# Mutating a nanobody against a Herbaspirillum DUF3304 protein

The target is a DUF3304 domain-containing protein from Herbaspirillum, possibly a single domain of it: MEYIIKMSGKSLLHMLLLSLLIMLGGCEEKEAPELGMELVGYNHTAFGISDFDVTVIPGKRAAGGYIAAGQGGGGYICCISVPKNWRAGLMANVNVRTVNGAGEPVERSWSVPVPQYTSEQAGHLSVHFLRDGQVKVFATNLALWHPDYPLKGPEAELKPGSN

The starting nanobody, numbered sequentially along its chain: QVQLQESGGGLVQAGGSLRLTCALSERNFRIFHLGWFRQPPGKEREFVASLNVARGYTHYTDSVKGRFTISRDNAENTLYLQMNSLKTEDTAVYYCAAEVFVRGSYSQLYGYWGQGTQVTVSS

Computed backbone of the complex, before any changes:
């Protein structure tokens, strides 16, 4: 179902007057349907993450809290918004605040692709802070221990502290 | 410390049904995911089914789709696996698994496994 373009930017009255039919999908993706889902972080690094935030749809930032080294967490945050219909080129902006080995505050930012998902597959957004300094995100309803989880191999292992 | 205990395994004829139960020992957590795995004789442990608790999404390995159903009882803190139309290939030790946020530590996730229960399906 195509969601109506923003009410203030598009008169629903006009749609009623001339349509009703419109059932439109408007002309712009401005009112494209969205999914709200939980945000979960996984910290594969040797350092604690003080907090982080993620934006997929501009203007719809979601923030997570502390994640200990080698742990998943960051709070159980509802909700981050993603498009209901995935499109090629979809990106997530991820910001993190952490400390370096000397205890000094460090902030880092990434823009990373969001791999393809269907609305049936999108249960939460996982954000992985990897040991090599990369960040990967997945919209998935799979648990980390699921054999089909998108992150695989040695980089997928959380180090000491996983219970 | 969360502990998971499976029960309900046993011997059953092919075509029969069995219900596995997994009791979680504590209530000081918020469950994120629940799952069932199995280890057939001489094989590695393999995924069977999972449940995303907040959204209610379920997942099944292809060989059990339509025959097995994962569910939970929030009030009793219990996970179930209803297994119907059992085949000899379903013979395995079955394990429950949980990924949880521990109460008072909503920022941290922990993974826990049960000790397993034997299911044997005879022809």
């Amino acid at each position: 179902m195509e969601y109506i373009i923003k009410m203030s930017g598009k008169s629903l009255l006009h749609m009623l007057l001339l349509s009703l039919l419109i059932m439109l999908g408007g002309c712009e993706e401005k009112e494209a349907p969205e999914l709200g889902m939980e945000l979960v972080g996984y910290n594969h690094t040797a350092f604690g993450i003080s907090d982080f935030d993620v934006t997929v749809i501009p203007g719809k930032r979601a923030a997570g809290g502390y994640i200990a080294a080698g742990q998943g967490g960051g709070g159980y945050i509802c909700c981050i918004s993603v498009p209901k219909n995935w499109r090629a080129g979809l990106m997530a902006n991820v910001n993190v605040r952490t400390v370096n080995g000397a205890g000094e505050p460090v902030e880092r930012s990434w823009s990373v692709p969001v791999p393809q998902y269907t609305s049936e597959q999108a249960g939460h957004l996982s954000v992985h802070f990897l040991r090599d300094g990369q960040v990967k995100v997945f919209a998935t309803n799979l648990a980390l221990w699921h054999p089909d989880y998108p992150l695989k191999g040695p980089e997928a292992e959380l180090k000491p502290g996983s219970n | 410390q969360v502990q998971l205990q499976e029960s309900g395994g046993g011997l059953v004829q092919a075509g029969g049904s069995l219900r596995l139960t997994c009791a979680l020992s504590e209530r000081n957590f918020r469950i994120f995911h629940l799952g069932w795995f199995r280890q057939p004789p001489g094989k590695e442990r393999e995924f069977v089914a999972s449940l995303n608790v907040a959204r209610g999404y379920t997942h099944y390995t292809d060989s059990v789709k339509g025959r097995f159903t994962i569910s939970r009882d929030n009030a009793e803190n219990t996970l179930y696996l209803q297994m119907n139309s059992l085949k000899t290939e379903d013979t395995a030790v079955y394990y429950c698994a949980a990924e949880v946020f521990v109460r008072g530590s909503y920022s941290q996730l922990y993974g826990y496994w049960g000790q397993g229960t034997q299911v044997t399906v005879s022809s």

All structures here, and all verdicts on whether a mutation strengthens, weakens or maintains binding, are computed rather than measured.

## Y to S at position 106

The binder's Y106, in CDR3, has no consistent contact with the target. Serine here is predicted to leave binding about the same, so the starting design remains the baseline, the best so far. S106 only grazes target Y66, and the lost ring apparently contributes little at this stage.

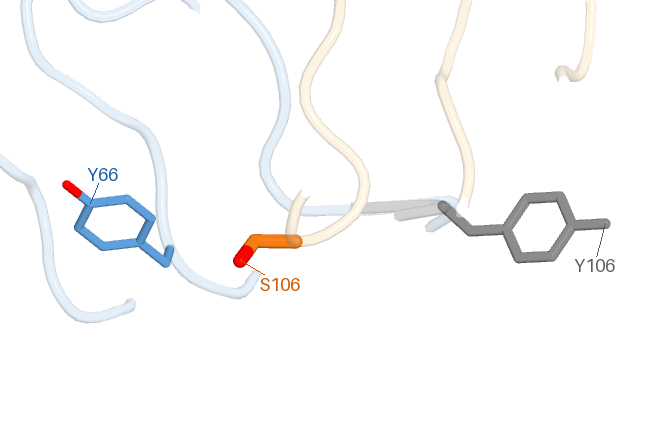
Y to S at binder position 106 near target Y66, with the old binder laid onto the new pose, the old side chain gray, the new one orange and target residues blue. Throughout, dashed lines are the polar contacts of just the one model drawn; the text follows the consensus of the predictions, so the two can differ.

## F to W at position 32 and Y to F at position 110

In the binder, F32 of CDR1 rests against target V40 and H124, while Y110 of CDR3 brushes target Q71 and N163. The double mutant is a comparable predicted binder and is not kept. W32 preserves the packing and adds a hydrogen bond to target E38, and F110 still brushes Q71. Lost contacts, including binder Q108's bond to the target A68 backbone, may offset that gain.

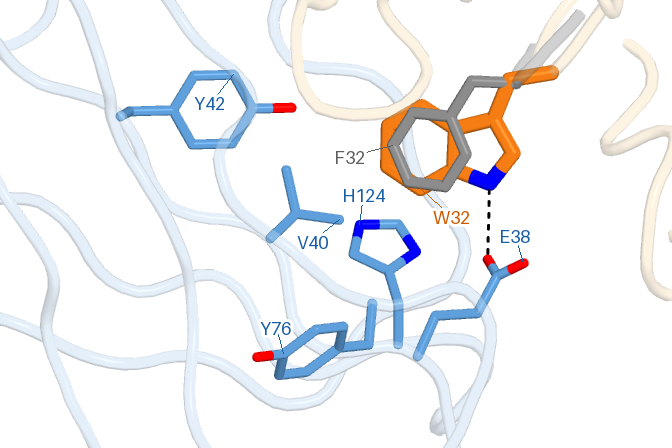
F to W at binder position 32, with target E38, V40, Y42, Y76 and H124.

## F to L at position 32

Leucine now replaces the binder ring that lies against target V40 and H124. This is predicted to diminish binding sharply, and the baseline stands. The complex cannot be modelled reliably. Leucine is hydrophobic too, so the site probably needs the broad, flat face that phenylalanine and tryptophan share.

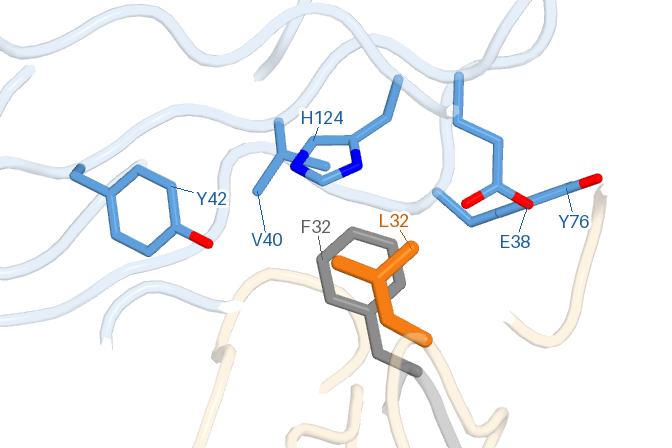
F to L at binder position 32, with target E38, V40, Y42, Y76 and H124.

## Y to H at position 110

The binder's Y110 only skims target Q71 and N163. With histidine, predicted binding is essentially unchanged, as is the baseline. H110 finds no lasting partner, and binder Q108 again loses its bond to target A68. Tolerance of both phenylalanine and histidine suggests a peripheral position.

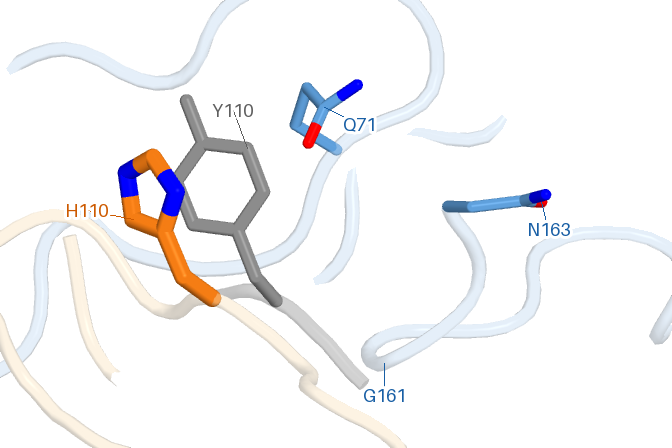
Y to H at binder position 110, with target Q71, G161 and N163.

## A to S at position 54 and S to Y at position 107

The binder's A54, in CDR2, lightly touches target E38, and its S107, in CDR3, makes a backbone-to-backbone hydrogen bond with target G74. Together the mutations are predicted to boost binding, and both enter the baseline.

S54 hydrogen-bonds to E38, Y107 gives up the backbone bond to lie against target G75, and binder F101 gains contact with target V40. A hydroxyl suits a carboxylate, and glycine leaves backbone exposed for a ring to cover. Either mutation, or both, could be responsible.

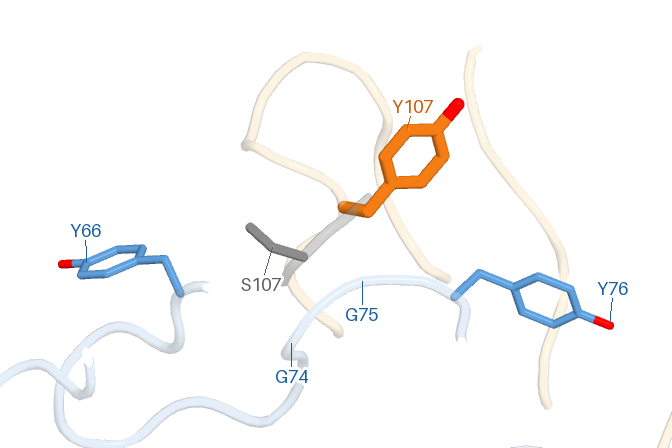
S to Y at binder position 107, with target Y66, G74, G75 and Y76.

## F to W at position 32 and L to Y at position 109

Binder F32 contacts target V40 and H124. Binder L109, in CDR3, nestles against target Y42 and G72 and bonds to G72 backbone to backbone. This mutant is a much poorer predicted binder and is discarded. No trustworthy bound structure emerges. Since W32 was tolerated earlier, suspicion falls on Y109, which may be too bulky for the leucine's niche, though it is not tested alone.

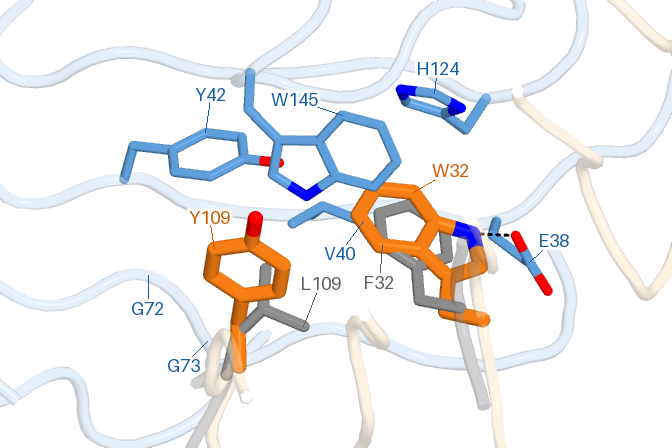
L to Y at binder position 109 and F to W at 32, with target E38, V40, Y42, G72, G73, H124 and W145.

## Q to S at position 108

The binder's Q108, in CDR3, hydrogen-bonds to the backbone of target Y66 and A68. Serine is predicted to diminish binding, so glutamine stays. S108 merely grazes target G72, and binder H59 loses its hold on target N141. Although polar, serine is probably too short to reach the backbone groups that glutamine engages.

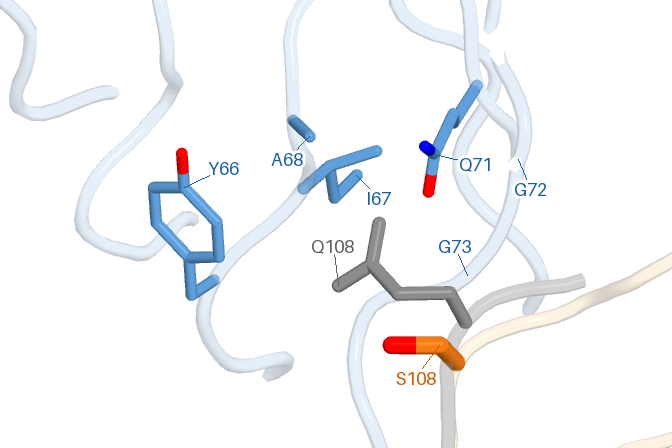
Q to S at binder position 108, with target Y66, I67, A68, Q71, G72 and G73.

## L to N at position 34

Binder L34, in CDR1, has only a glancing contact with target W145. The asparagine mutant is a poorer predicted binder and is dropped. N34 touches W145 just as lightly, and binder A97 even gains contact with it, so the contacts do not explain the result. This position usually faces a nanobody's core, where a polar amide could be disruptive.

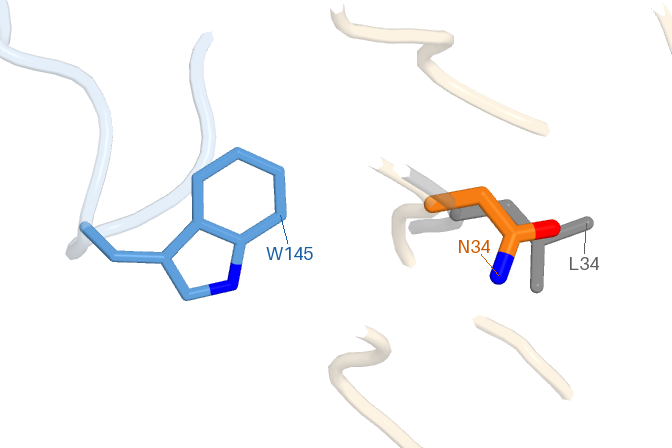
L to N at binder position 34, with target W145.

## Q to L at position 108

Here leucine replaces the binder glutamine that bonds to the backbone of target Y66 and A68. The mutation is predicted to diminish binding greatly and is not adopted. The mutant cannot be placed on the target with confidence. Leucine's side chain forms no hydrogen bonds, so it would likely leave those backbone groups covered but unpartnered.

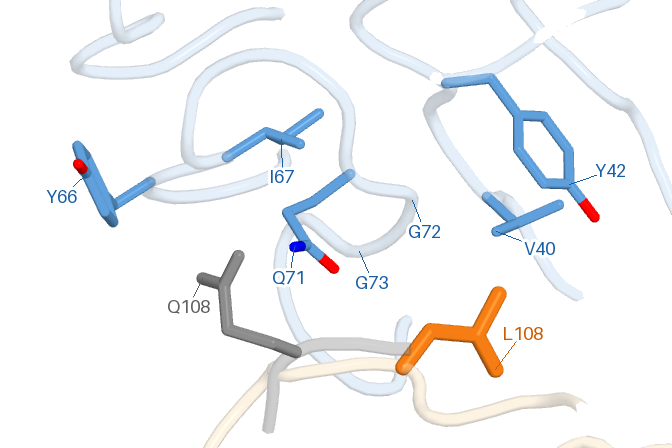
Q to L at binder position 108, laid onto the earlier design's pose, with target V40, Y42, Y66, I67, Q71, G72 and G73.

## S to N at position 54

The binder's S54 hydrogen-bonds to target E38. Asparagine makes for a similar predicted binder, and the baseline retains serine. N54 forms the same link, while neighboring binder R55 switches its backbone partner from target A122 to G36. Either small hydrogen-bond donor seems adequate.

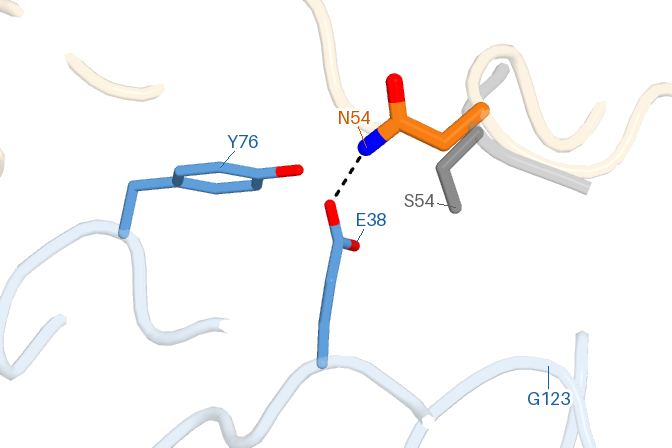
S to N at binder position 54, with target E38, Y76 and G123.

## E to K at position 99 and Q to M at position 108

In CDR3, binder E99 lies loosely against target Y42, A143, L144 and W145, and Q108 bonds to the target backbone at Y66 and A68. The pair yields a far poorer predicted binder, and neither is kept. The model offers no dependable complex. Methionine lacks glutamine's amide, and lysine reverses a charge within the interface, but their effects cannot be separated.

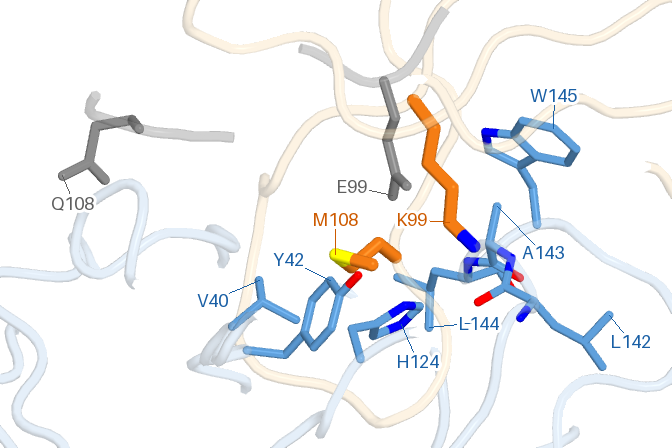
Q to M at binder position 108 and E to K at 99, laid onto the earlier design's pose, with target V40, Y42, H124, L142, A143, L144 and W145.

## R to D at position 55 and Y to F at position 57

In CDR2, binder R55 bonds to the target A122 backbone and leans on G123, while binder Y57 rests on target E120 and N141. These mutations are predicted to diminish binding, leaving the baseline as it is. F57 keeps both contacts, but D55 only brushes G123 and N141. Aspartate is short and cannot donate hydrogen bonds to backbone carbonyls, making it the likelier cause, though neither mutation is isolated.

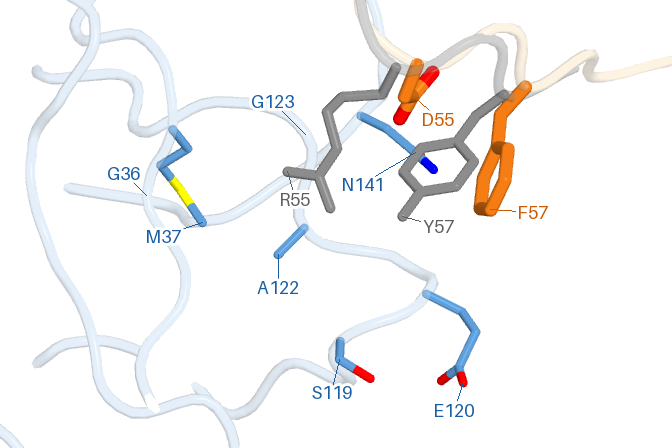
Y to F at binder position 57 and R to D at 55, with target G36, M37, S119, E120, A122, G123 and N141.

## N to Y at position 52

The binder's N52, in CDR2, makes slight contact with target G123, H124 and N141. Tyrosine is predicted to boost binding greatly, and this mutant becomes the baseline.

Y52 presses against all three residues and hydrogen-bonds to target E38 and the G123 backbone. Binder H33 also gains a bond to target H124. The ring probably fills space that asparagine left open while carrying a hydroxyl to polar partners.

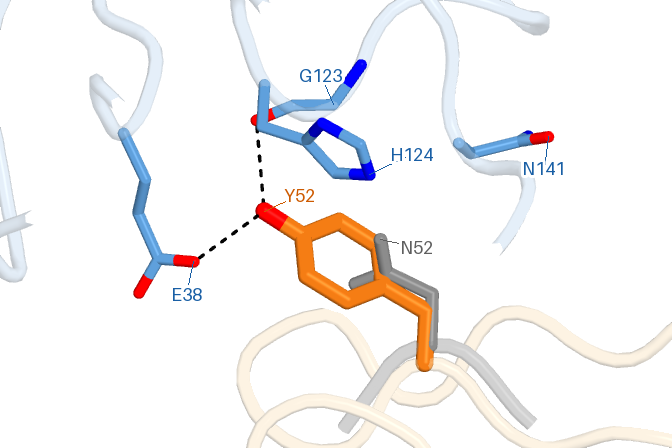
N to Y at binder position 52, with target E38, G123, H124 and N141.

## Y to D at position 57

In the new baseline, binder Y57 sits against target N141. The aspartate mutant is a better predicted binder and is carried forward.

D57 keeps that contact and adds a hydrogen bond, plausibly accepted from N141's amide. Binder R55 trades its bond to target G36 for bonds to the S119 and E120 backbone, and binder R30 gains one to target Y76. Removing the ring may give R55 room to settle.

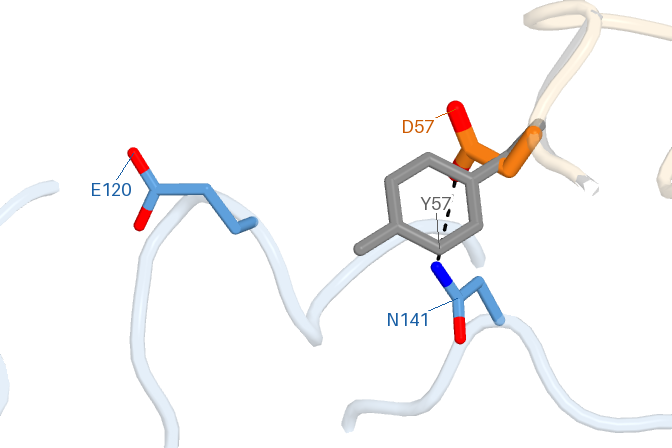
Y to D at binder position 57, with target E120 and N141.

## L to V at position 34

Binder L34 still only skims target W145. Valine is predicted to preserve binding, and the baseline keeps leucine. V34 makes the same faint contact. Set beside the asparagine mutant, this suggests that hydrophobicity matters more here than exact size.

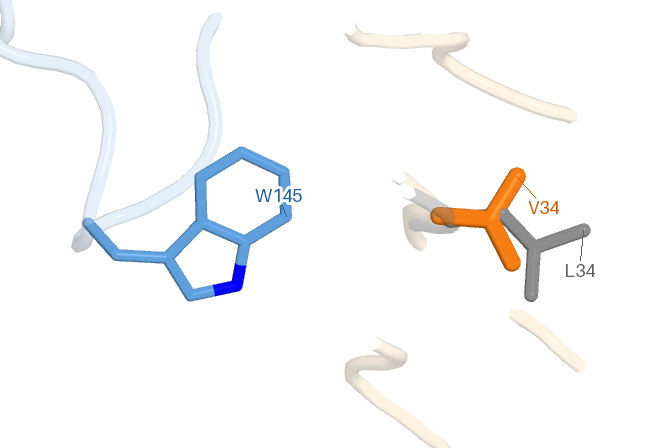
L to V at binder position 34, with target W145.

## F to T at position 32

Threonine takes the place of the binder ring resting on target V40 and H124. The result is a much poorer predicted binder, so phenylalanine stays. T32 contacts target Y76 instead, and the hydrogen bonds from binder R30 to Y76 and from binder Q108 to target A68 disappear. New contacts by binder H33 and F101 do not appear to compensate. As with leucine, the missing aromatic surface is the likely reason.

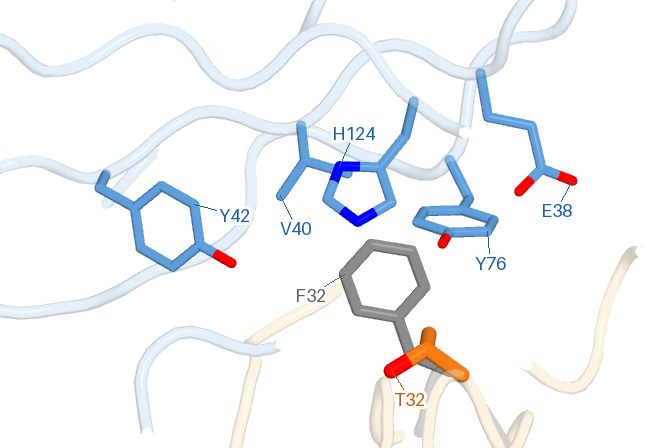
F to T at binder position 32, with target E38, V40, Y42, Y76 and H124.

## The best design and what the target wants

The best design carries N to Y at position 52, A to S at 54, Y to D at 57 and S to Y at 107. It is a far better predicted binder than the start, with a confidently modelled interface.

Its sequence is: QVQLQESGGGLVQAGGSLRLTCALSERNFRIFHLGWFRQPPGKEREFVASLYVSRGDTHYTDSVKGRFTISRDNAENTLYLQMNSLKTEDTAVYYCAAEVFVRGSYYQLYGYWGQGTQVTVSS

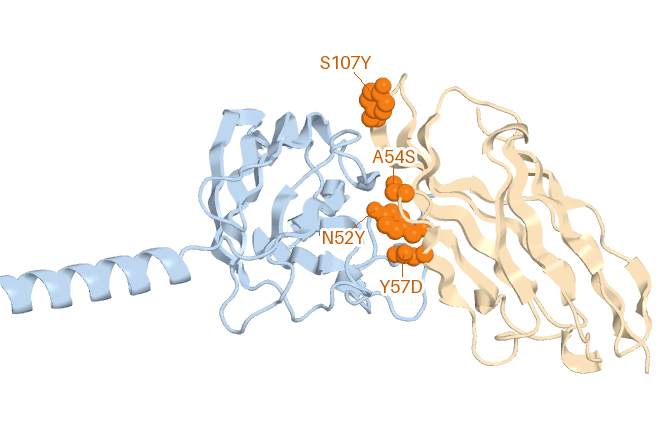
The whole final complex, with the target pale blue, the binder pale orange and side chains that differ from the start as orange spheres.

The predictions favor aromatic residues at two binder positions: 32, against target V40 and H124, and 52, where tyrosine covers target G123, H124 and N141 and bonds to E38. Nearby in CDR2, they favor a small donor at 54 for target E38, arginine at 55 for the target backbone at S119, E120 and A122, and aspartate at 57 for target N141.

In CDR3, they favor glutamine at 108 for the target backbone around A68, and probably leucine at 109 against target Y42 and G72. Binder Y107 covers target G75, though its benefit is not separated from that of S54. Binder F37, F47 and S50 meet target W145 but were never varied. Position 110 appears tolerant, as does 106 in the starting design.

The predictions argue against non-aromatic residues at binder position 32, short or hydrophobic ones at 108, and a polar one at 34. Tyrosine at 109 and charge reversals at 55 and 99 are also suspect, though each was seen only alongside another mutation.